The target is the endodeoxyribonuclease RusA from Collinsella: MARRELIDRLEFFIPTNRVAKNGRKQGMDGLNEIVRQSRGNVHLANKRKYENERHVAKYALEAMKEAGWVADERLCFVELTFIEPDKRRDDDNVFAGAKYILDALCRPHPRGGRIIHSNGVGAFFDDDPFHVALHCKRGEPDKQNPGVRVRITRMVEDGS

The starting design is a 63-residue minibinder: QSGREIPAVIRAAFDDEREAERYARETAAEMRKEFPDYSVVISRAFYDGKYYVYVIVTREVEQ

Folding the sequences together gives this model.
């Protein structure tokens, strides 16, 4: 009899990729940075978006390999806990980062004649209501180790 | 309902936001009563003109 070895929960921490000129660690990009990217030089905006997705993907892929995580088509509960260095940024600003985090976690898949989320690591199948239920929250501030904790739990839908 | 497998999700979609919120709140209350030692979380999405709600029951795993 073959034994299933798939795990149902993946958990990892993404340390911030942002450091101020004075060496202080900052929270990961939020709404203000995303909006500035869209209004500024498109080359720099695209580079920064790619940097964020690559950064997320690095830690996700490492965790997936270590845990033996393989996506399946079940709905995933994705919890993002944002660890800010302080309380200065509000939730609307901070939680905007969920977009690029989910993009980096999603499976590349076809849409409209092209592949979307082409840099995604495939922690889950799609970022629609049938594959992801998202919950964002804040953790205790941490000046030394700001970042985002990710917890992905495969769900069992009770359909009887 | 004691046979329900955890982690569990109850997902529903509505045309009306107030109905979606009422359903989510009532369902979460029932799940908290049935599973007092578990985490119960409401998640929401608006997609393709519909209000989705998720009532999610999980075990906490602390890091």
């Amino acid at each position: 009899m073959a034994r299933r070895e798939l795990i149902d929960r993946l958990e990892f921490f993404i340390p911030t990729n942002r450091v101020a000129k004075n060496g202080r660690k900052q929270g990961m990009d939020g709404l203000n940075e995303i909006v500035r990217q869209s209004r500024g030089n498109v080359h720099l905006a695209n580079k920064r978006k790619y940097e964020n997705e690559r950064h997320v993907a690095k830690y996700a892929l490492e965790a997936m390999k270590e845990a033996g995580w393989v996506a399946d088509e079940r709905l995933c509960f994705v919890e993002l806990t944002f660890i800010e260095p302080d309380k200065r940024r509000d939730d609307d600003n901070v939680f905007a980062g969920a977009k690029y985090i989910l993009d980096a976690l999603c499976r590349p898949h076809p849409r409209g004649g092209r592949i979307i989320h082409s840099n995604g690591v495939g922690a889950f199948f799609d970022d629609d209501p049938f594959h992801v239920a998202l919950h964002c929250k804040r953790g205790e501030p941490d000046k030394q180790n700001p970042g985002v904790r990710v917890r992905i739990t495969r769900m069992v839908e009770d359909g009887s | 309902q004691s046979g329900r497998e955890i982690p569990a999700v109850i997902r529903a979609a509505f045309d009306d936001e107030r109905e979606a919120e009422r359903y989510a709140r009532e369902t979460a209350a029932e799940m908290r009563k049935e599973f007092p030692d578990y985490s119960v979380v409401i998640s929401r999405a608006f997609y393709d003109g519909k209000y989705y709600v998720y009532v999610i029951v999980t075990r906490e795993v602390e890091q």

The binder's strands lie against a patch of target strands and loops. The target offers greasy side chains at Leu75, Phe77 and Met155, a loop carrying Pro129 and Phe130, and charges such as Arg151 and Asp158. Every structure and change in binding here is predicted, not measured. Each candidate makes swaps in the binder and is compared with the baseline, the best design so far.

Binder Val9, on strand 2, touches target Leu75, Met155 and Glu157 and forms a backbone hydrogen bond with Val156. How does V9Y affect binding strength?

Prediction: It increases, and V9Y enters the baseline. Tyr9 keeps those contacts, packs on Val156 and adds a backbone bond to Asp158, though binder Arg11 loses its salt bridge to Glu157. The larger ring probably covers more of the patch.

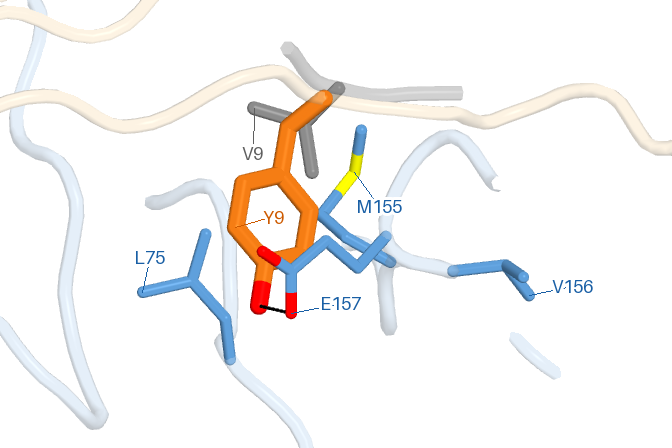
V9Y beside target Leu75, Met155, Val156 and Glu157, with the old side chain gray, the new one orange and target residues blue. Each close-up shows one of several predicted models, with close polar atoms joined by dashes; the discussion ignores those that don't recur across predictions.

Binder Val41, on strand 3, rests on target Phe77 and His135, while Thr58, on strand 4, meets Met155. V41Y with T58V: keep or toss?

Prediction: Toss; binding worsens. Tyr41 adds a hydrogen bond to target Glu79 and Val58 moves to Phe77, but the binder shifts and its Pro7 leaves Thr153 and Met155. That loss may outweigh the new bond.

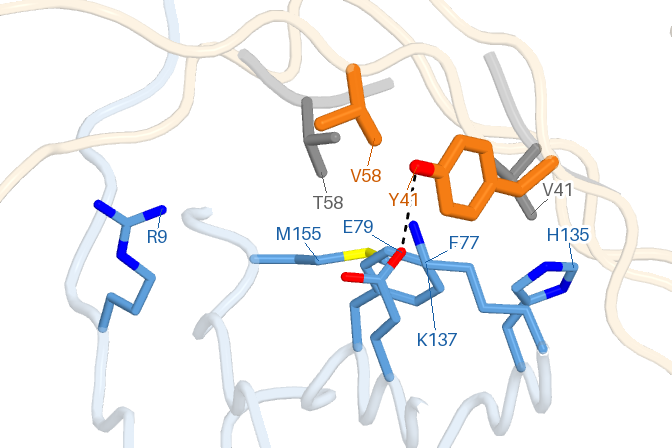
V41Y and T58V near target Phe77, Glu79, His135 and Met155.

Binder Pro7, in a loop, packs on target Thr153 and Met155 and bonds to Val156's backbone; Tyr9 covers Leu75 and Met155 through Glu157. Is P7G with Y9L likely to hurt?

Prediction: Yes, binding weakens. The pose shifts, Gly7 makes no lasting contact, and Leu9 keeps only Leu75 and Met155. A floppier loop and a smaller side chain could both contribute.

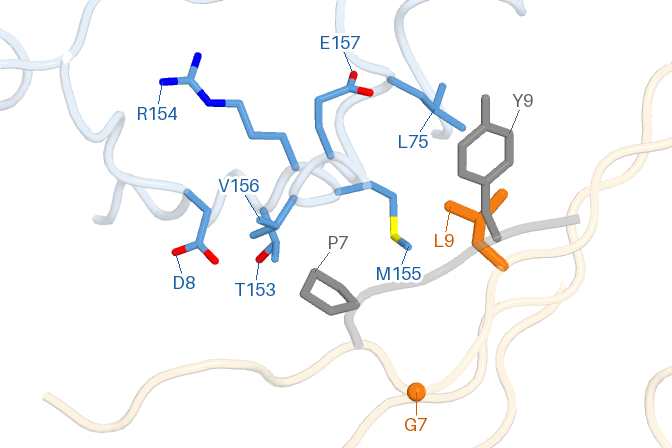
P7G and Y9L near target Leu75, Thr153, Met155 and Val156.

Binder Arg4, on strand 1, forms a salt bridge with target Asp158. Does the R4L variant bind less well than the baseline?

Prediction: No, it binds better, and R4L stays. The binder resettles with Leu4 on target Phe77 and Arg151. Binder Ile6 takes over from Pro7 on Thr153 and Met155 and also reaches Phe77. Burying greasy surface seems worth more here than the salt bridge.

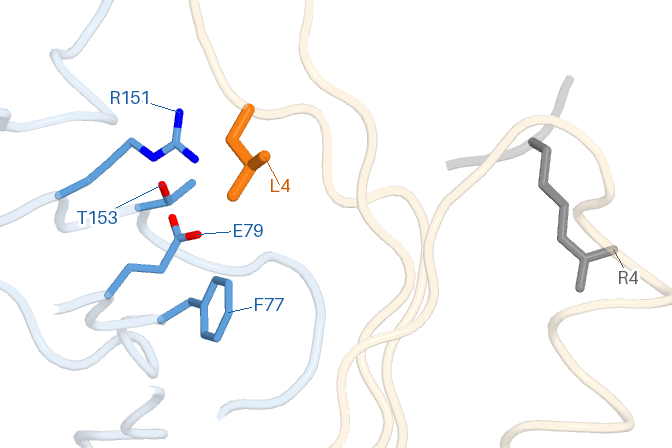
R4L by target Phe77 and Arg151, with the old binder laid onto the new pose.

Binder Val41 still sits against target Phe77 and His135. What does V41I do to the strength of the complex?

Prediction: Nothing notable, so the baseline stands. Ile41 has the same partners, suggesting that either branched side chain fits.

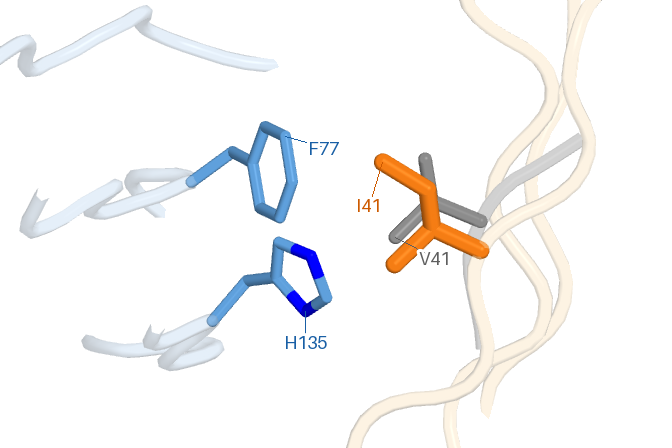
V41I against target Phe77 and His135.

Binder Glu60, on strand 4, forms a salt bridge with target Arg151. Does E60W raise, lower or preserve binding?

Prediction: It lowers it sharply, and no reliable binding arrangement emerges. Tryptophan removes the negative charge and adds bulk, and either could be the trouble.

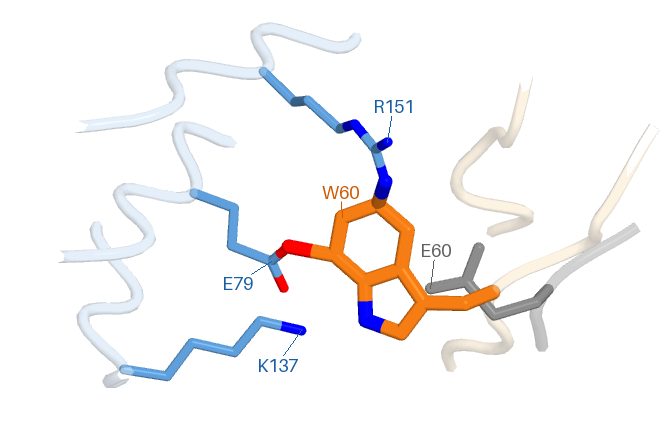
E60W near target Glu79, Lys137 and Arg151.

In the current pose, binder Tyr9 touches target Leu75 and Met155. What is the impact of Y9I?

Prediction: Binding strength decreases. Ile9 keeps both partners, but binder Ile56 loses Met155. The ring may support the surrounding packing better than a smaller side chain can.

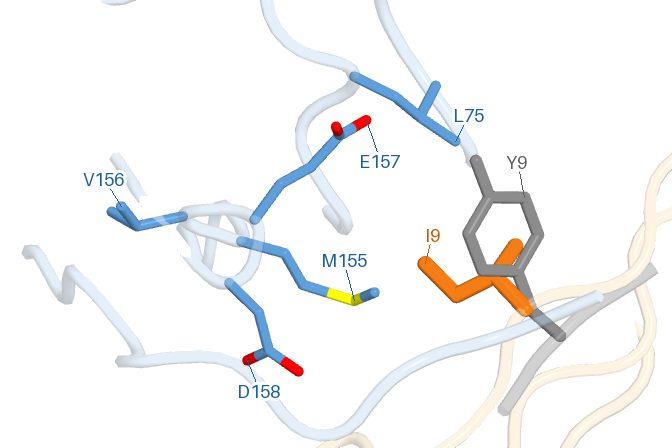
Y9I beside target Leu75 and Met155.

Binder Arg11, on strand 2, hydrogen-bonds to target Pro129's backbone and packs on Phe130. Binder Tyr54, on strand 4, lies on Leu75, Pro129 and Ala133 and bonds to the backbone of Pro129 and Val132. Are R11K and Y54F worth keeping together?

Prediction: No; binding is far worse, with no dependable pose. Both swaps alter groups that bond to the target's backbone, so this candidate cannot separate their effects.

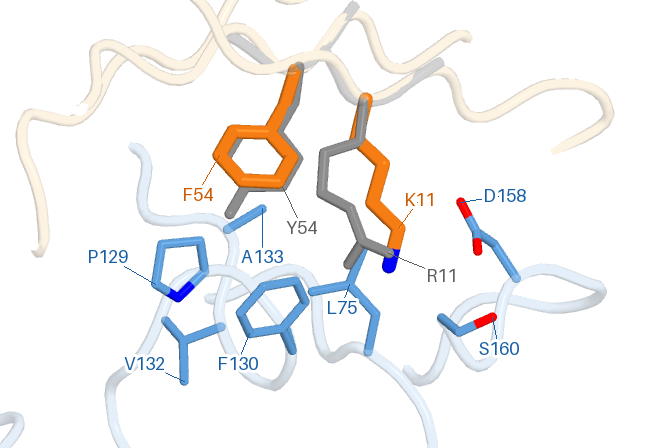
R11K and Y54F near target Pro129, Phe130 and Val132, with the variant laid onto the earlier pose.

Binder Ile6, in the loop after strand 1, packs on target Phe77, Thr153 and Met155. Would I6M harm the interaction?

Prediction: Yes, severely. Met6 finds no stable partner, binder Leu4 loses its contacts, and Pro7 returns to its earlier place. Methionine is greasy too, so isoleucine's compact, branched shape probably matters.

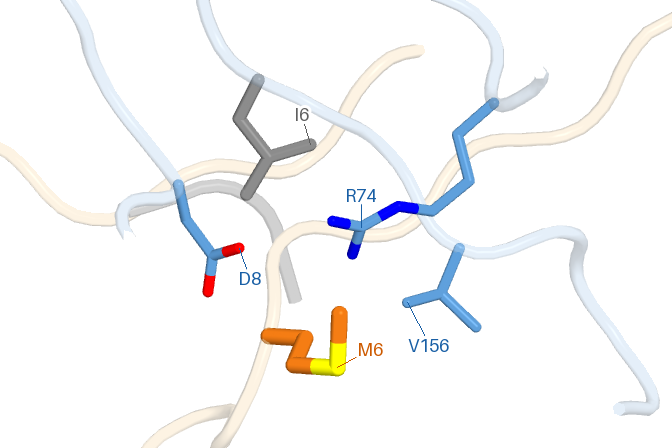
I6M near target Asp8, Arg74 and Val156, with the old binder laid onto the new pose.

Binder Ile6 holds that same patch, while Ala45, on strand 3, only grazes target Pro129. Does I6A with A45P bind less well?

Prediction: Yes, much less well. The binder docks differently, and neither new residue keeps a contact. Alanine may be too short for the patch, and proline may disrupt the strand.

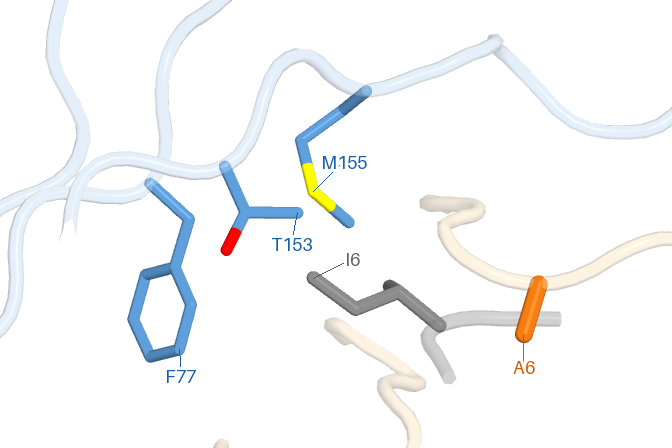
I6A with target Phe77, Thr153 and Met155.

Binder Ile56, on strand 4, packs on target Phe77 and Met155. What does I56V do to the complex's strength?

Prediction: Little, and Ile56 stays. Valine reaches both partners, so the extra carbon appears dispensable.

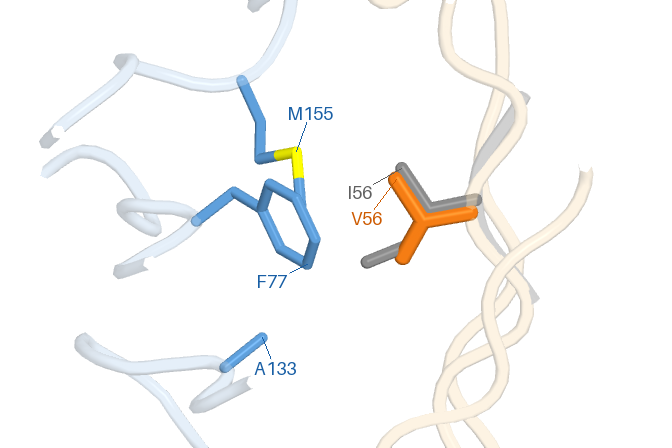
I56V beside target Phe77, Ala133 and Met155.

Binder Val41 meets target Phe77 and His135, and Tyr54 both packs around Pro129 and bonds to the nearby backbone. Does V41I with Y54F raise, lower or preserve binding?

Prediction: It raises it, and both swaps join the baseline. Ile41 keeps its partners, and Phe54 packs on Leu75, Pro129 and Ala133 without the hydrogen bonds. A plain ring may suit this greasy spot. V41I alone changed little, but Y54F is untested alone, so the gain could need both.

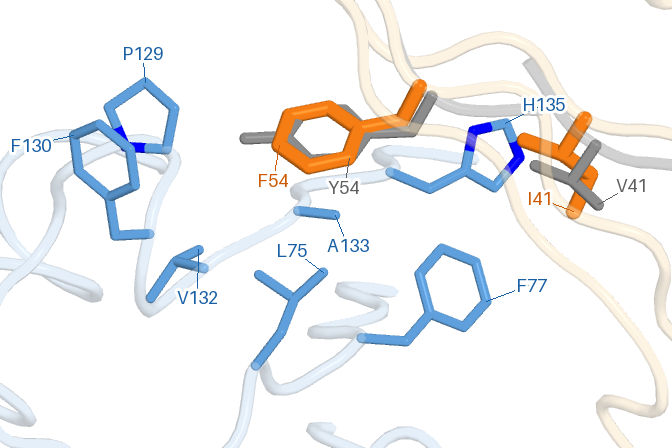
V41I and Y54F among target Leu75, Phe77, Pro129, Ala133 and His135.

Binder Gly3, on strand 1, just brushes target Arg9 and Arg151; Ala8, on strand 2, has no regular partner. How do G3I and A8K affect binding strength?

Prediction: It increases, and both carry forward. Ile3 packs on target Arg9, plausibly using the greasy part of that long side chain. Lys8 makes no lasting contact, though an indirect contribution remains possible.

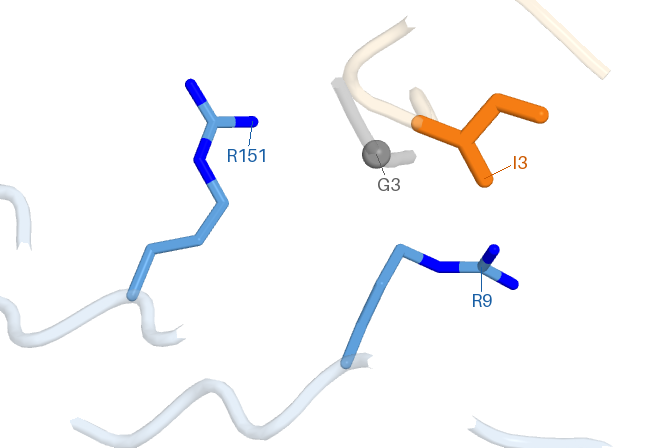
G3I near target Arg9 and Arg151.

Binder Arg11 grips target Pro129 and Phe130, while Met31, in the helix, has no steady hold on the target. R11K with M31Q: keep or toss?

Prediction: Toss; binding drops steeply. Lys11 loses the hydrogen bond and only skims Phe130, binder Tyr52 also loses Phe130, and Gln31 stays out of contact. Lysine keeps the charge but lacks arginine's flat, hydrogen-bonding tip, which may be what this loop needs.

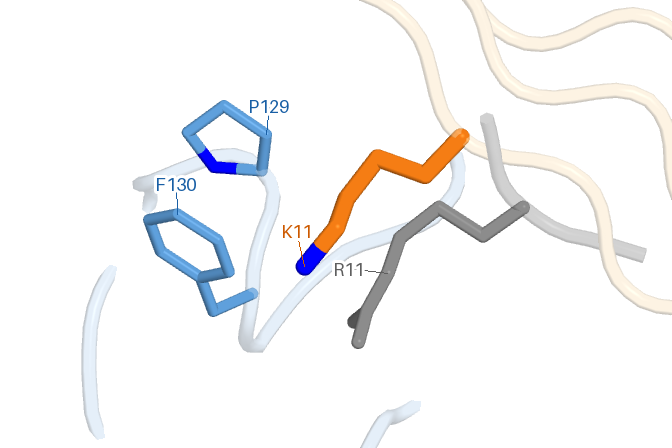
R11K beside target Pro129 and Phe130.

Binder Ile6 sits on target Phe77, Thr153 and Met155, and Arg11 on Pro129 and Phe130. Is I6N with R11Q likely to hurt?

Prediction: Yes, badly, and no trustworthy pose remains. Asparagine is polar for a greasy patch, and glutamine is shorter than arginine and uncharged. Either could be responsible.

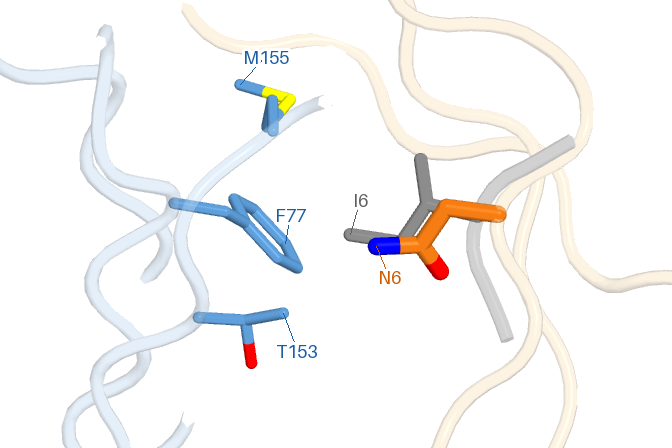
I6N near target Phe77, Thr153 and Met155, with the variant laid onto the earlier pose.

Binder Tyr9 covers target Leu75 and Met155, and Phe54 covers Leu75, Pro129 and Ala133. Does Y9Q with F54D bind less well than the baseline?

Prediction: Yes, far less well, with no convincing placement on the target. Replacing both rings with polar groups, one charged, probably undoes the packing around Leu75.

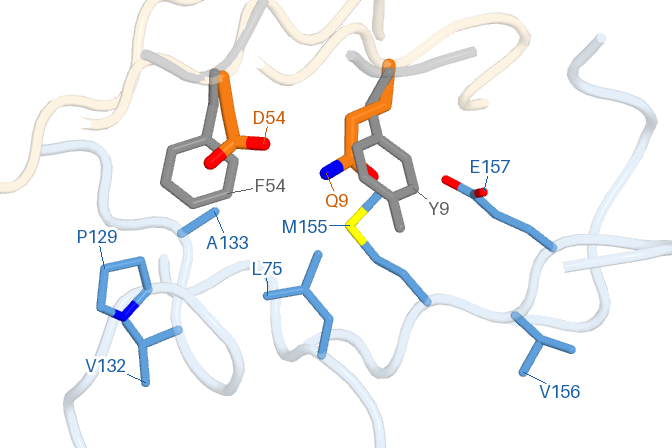
Y9Q and F54D near target Leu75, Pro129, Ala133 and Met155.

Binder Met31 has no consistent target partner. What does M31Q alone do to the strength of the complex?

Prediction: Nothing notable, so Met31 stays. Gln31 makes no contact either, though binder Glu60 now sits near the like-charged target Glu79. This points to R11K as the cause of the steep drop when the two were paired.

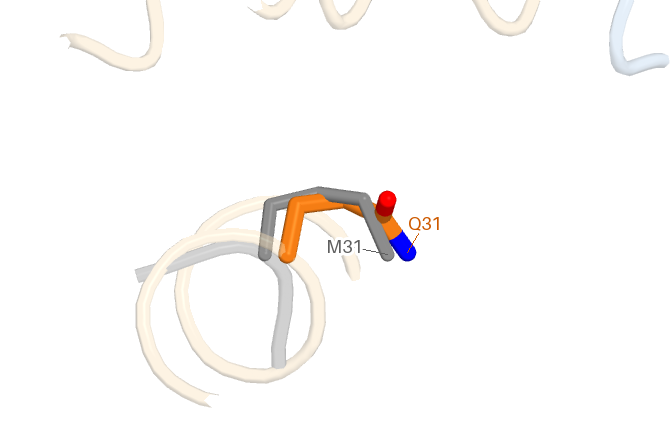
M31Q, with no target residue close enough to draw.

The best design overall carries G3I, R4L, A8K, V9Y, V41I and Y54F. It is predicted to bind far better than the start, with a confidently modelled interface.

Its sequence is: QSILEIPKYIRAAFDDEREAERYARETAAEMRKEFPDYSVIISRAFYDGKYYVFVIVTREVEQ

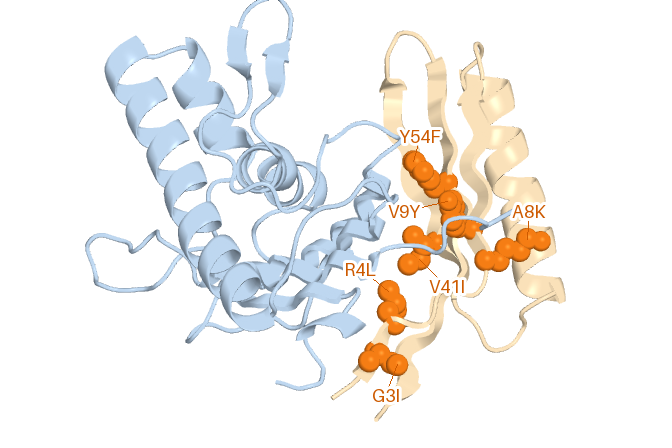
The final complex, with the target pale blue, the binder pale orange and side chains that differ from the start as orange spheres.

The predictions favor a binder that covers the target's Leu75, Phe77 and Met155 with well-fitted greasy side chains. That means leucine at binder position 4, isoleucine at 6, tyrosine at 9, an aromatic ring at 54, and valine or isoleucine at 41 and 56. The best design pairs Phe54 with Ile41 and extends the packing to target Arg9 with Ile3.

Around that core, they favor keeping binder Arg11 on target Pro129 and Phe130, and Glu60 opposite Arg151. Binder Ser43, bonded to target Leu134's backbone, and Tyr47 and Tyr52, on the Pro129 loop, also belong to the interface but go untested. The predictions argue against replacing Ile6 or Arg11, even with close chemical relatives, and against shrinking Tyr9, putting tryptophan at 60, or turning the rings at 9 and 54 into polar groups together.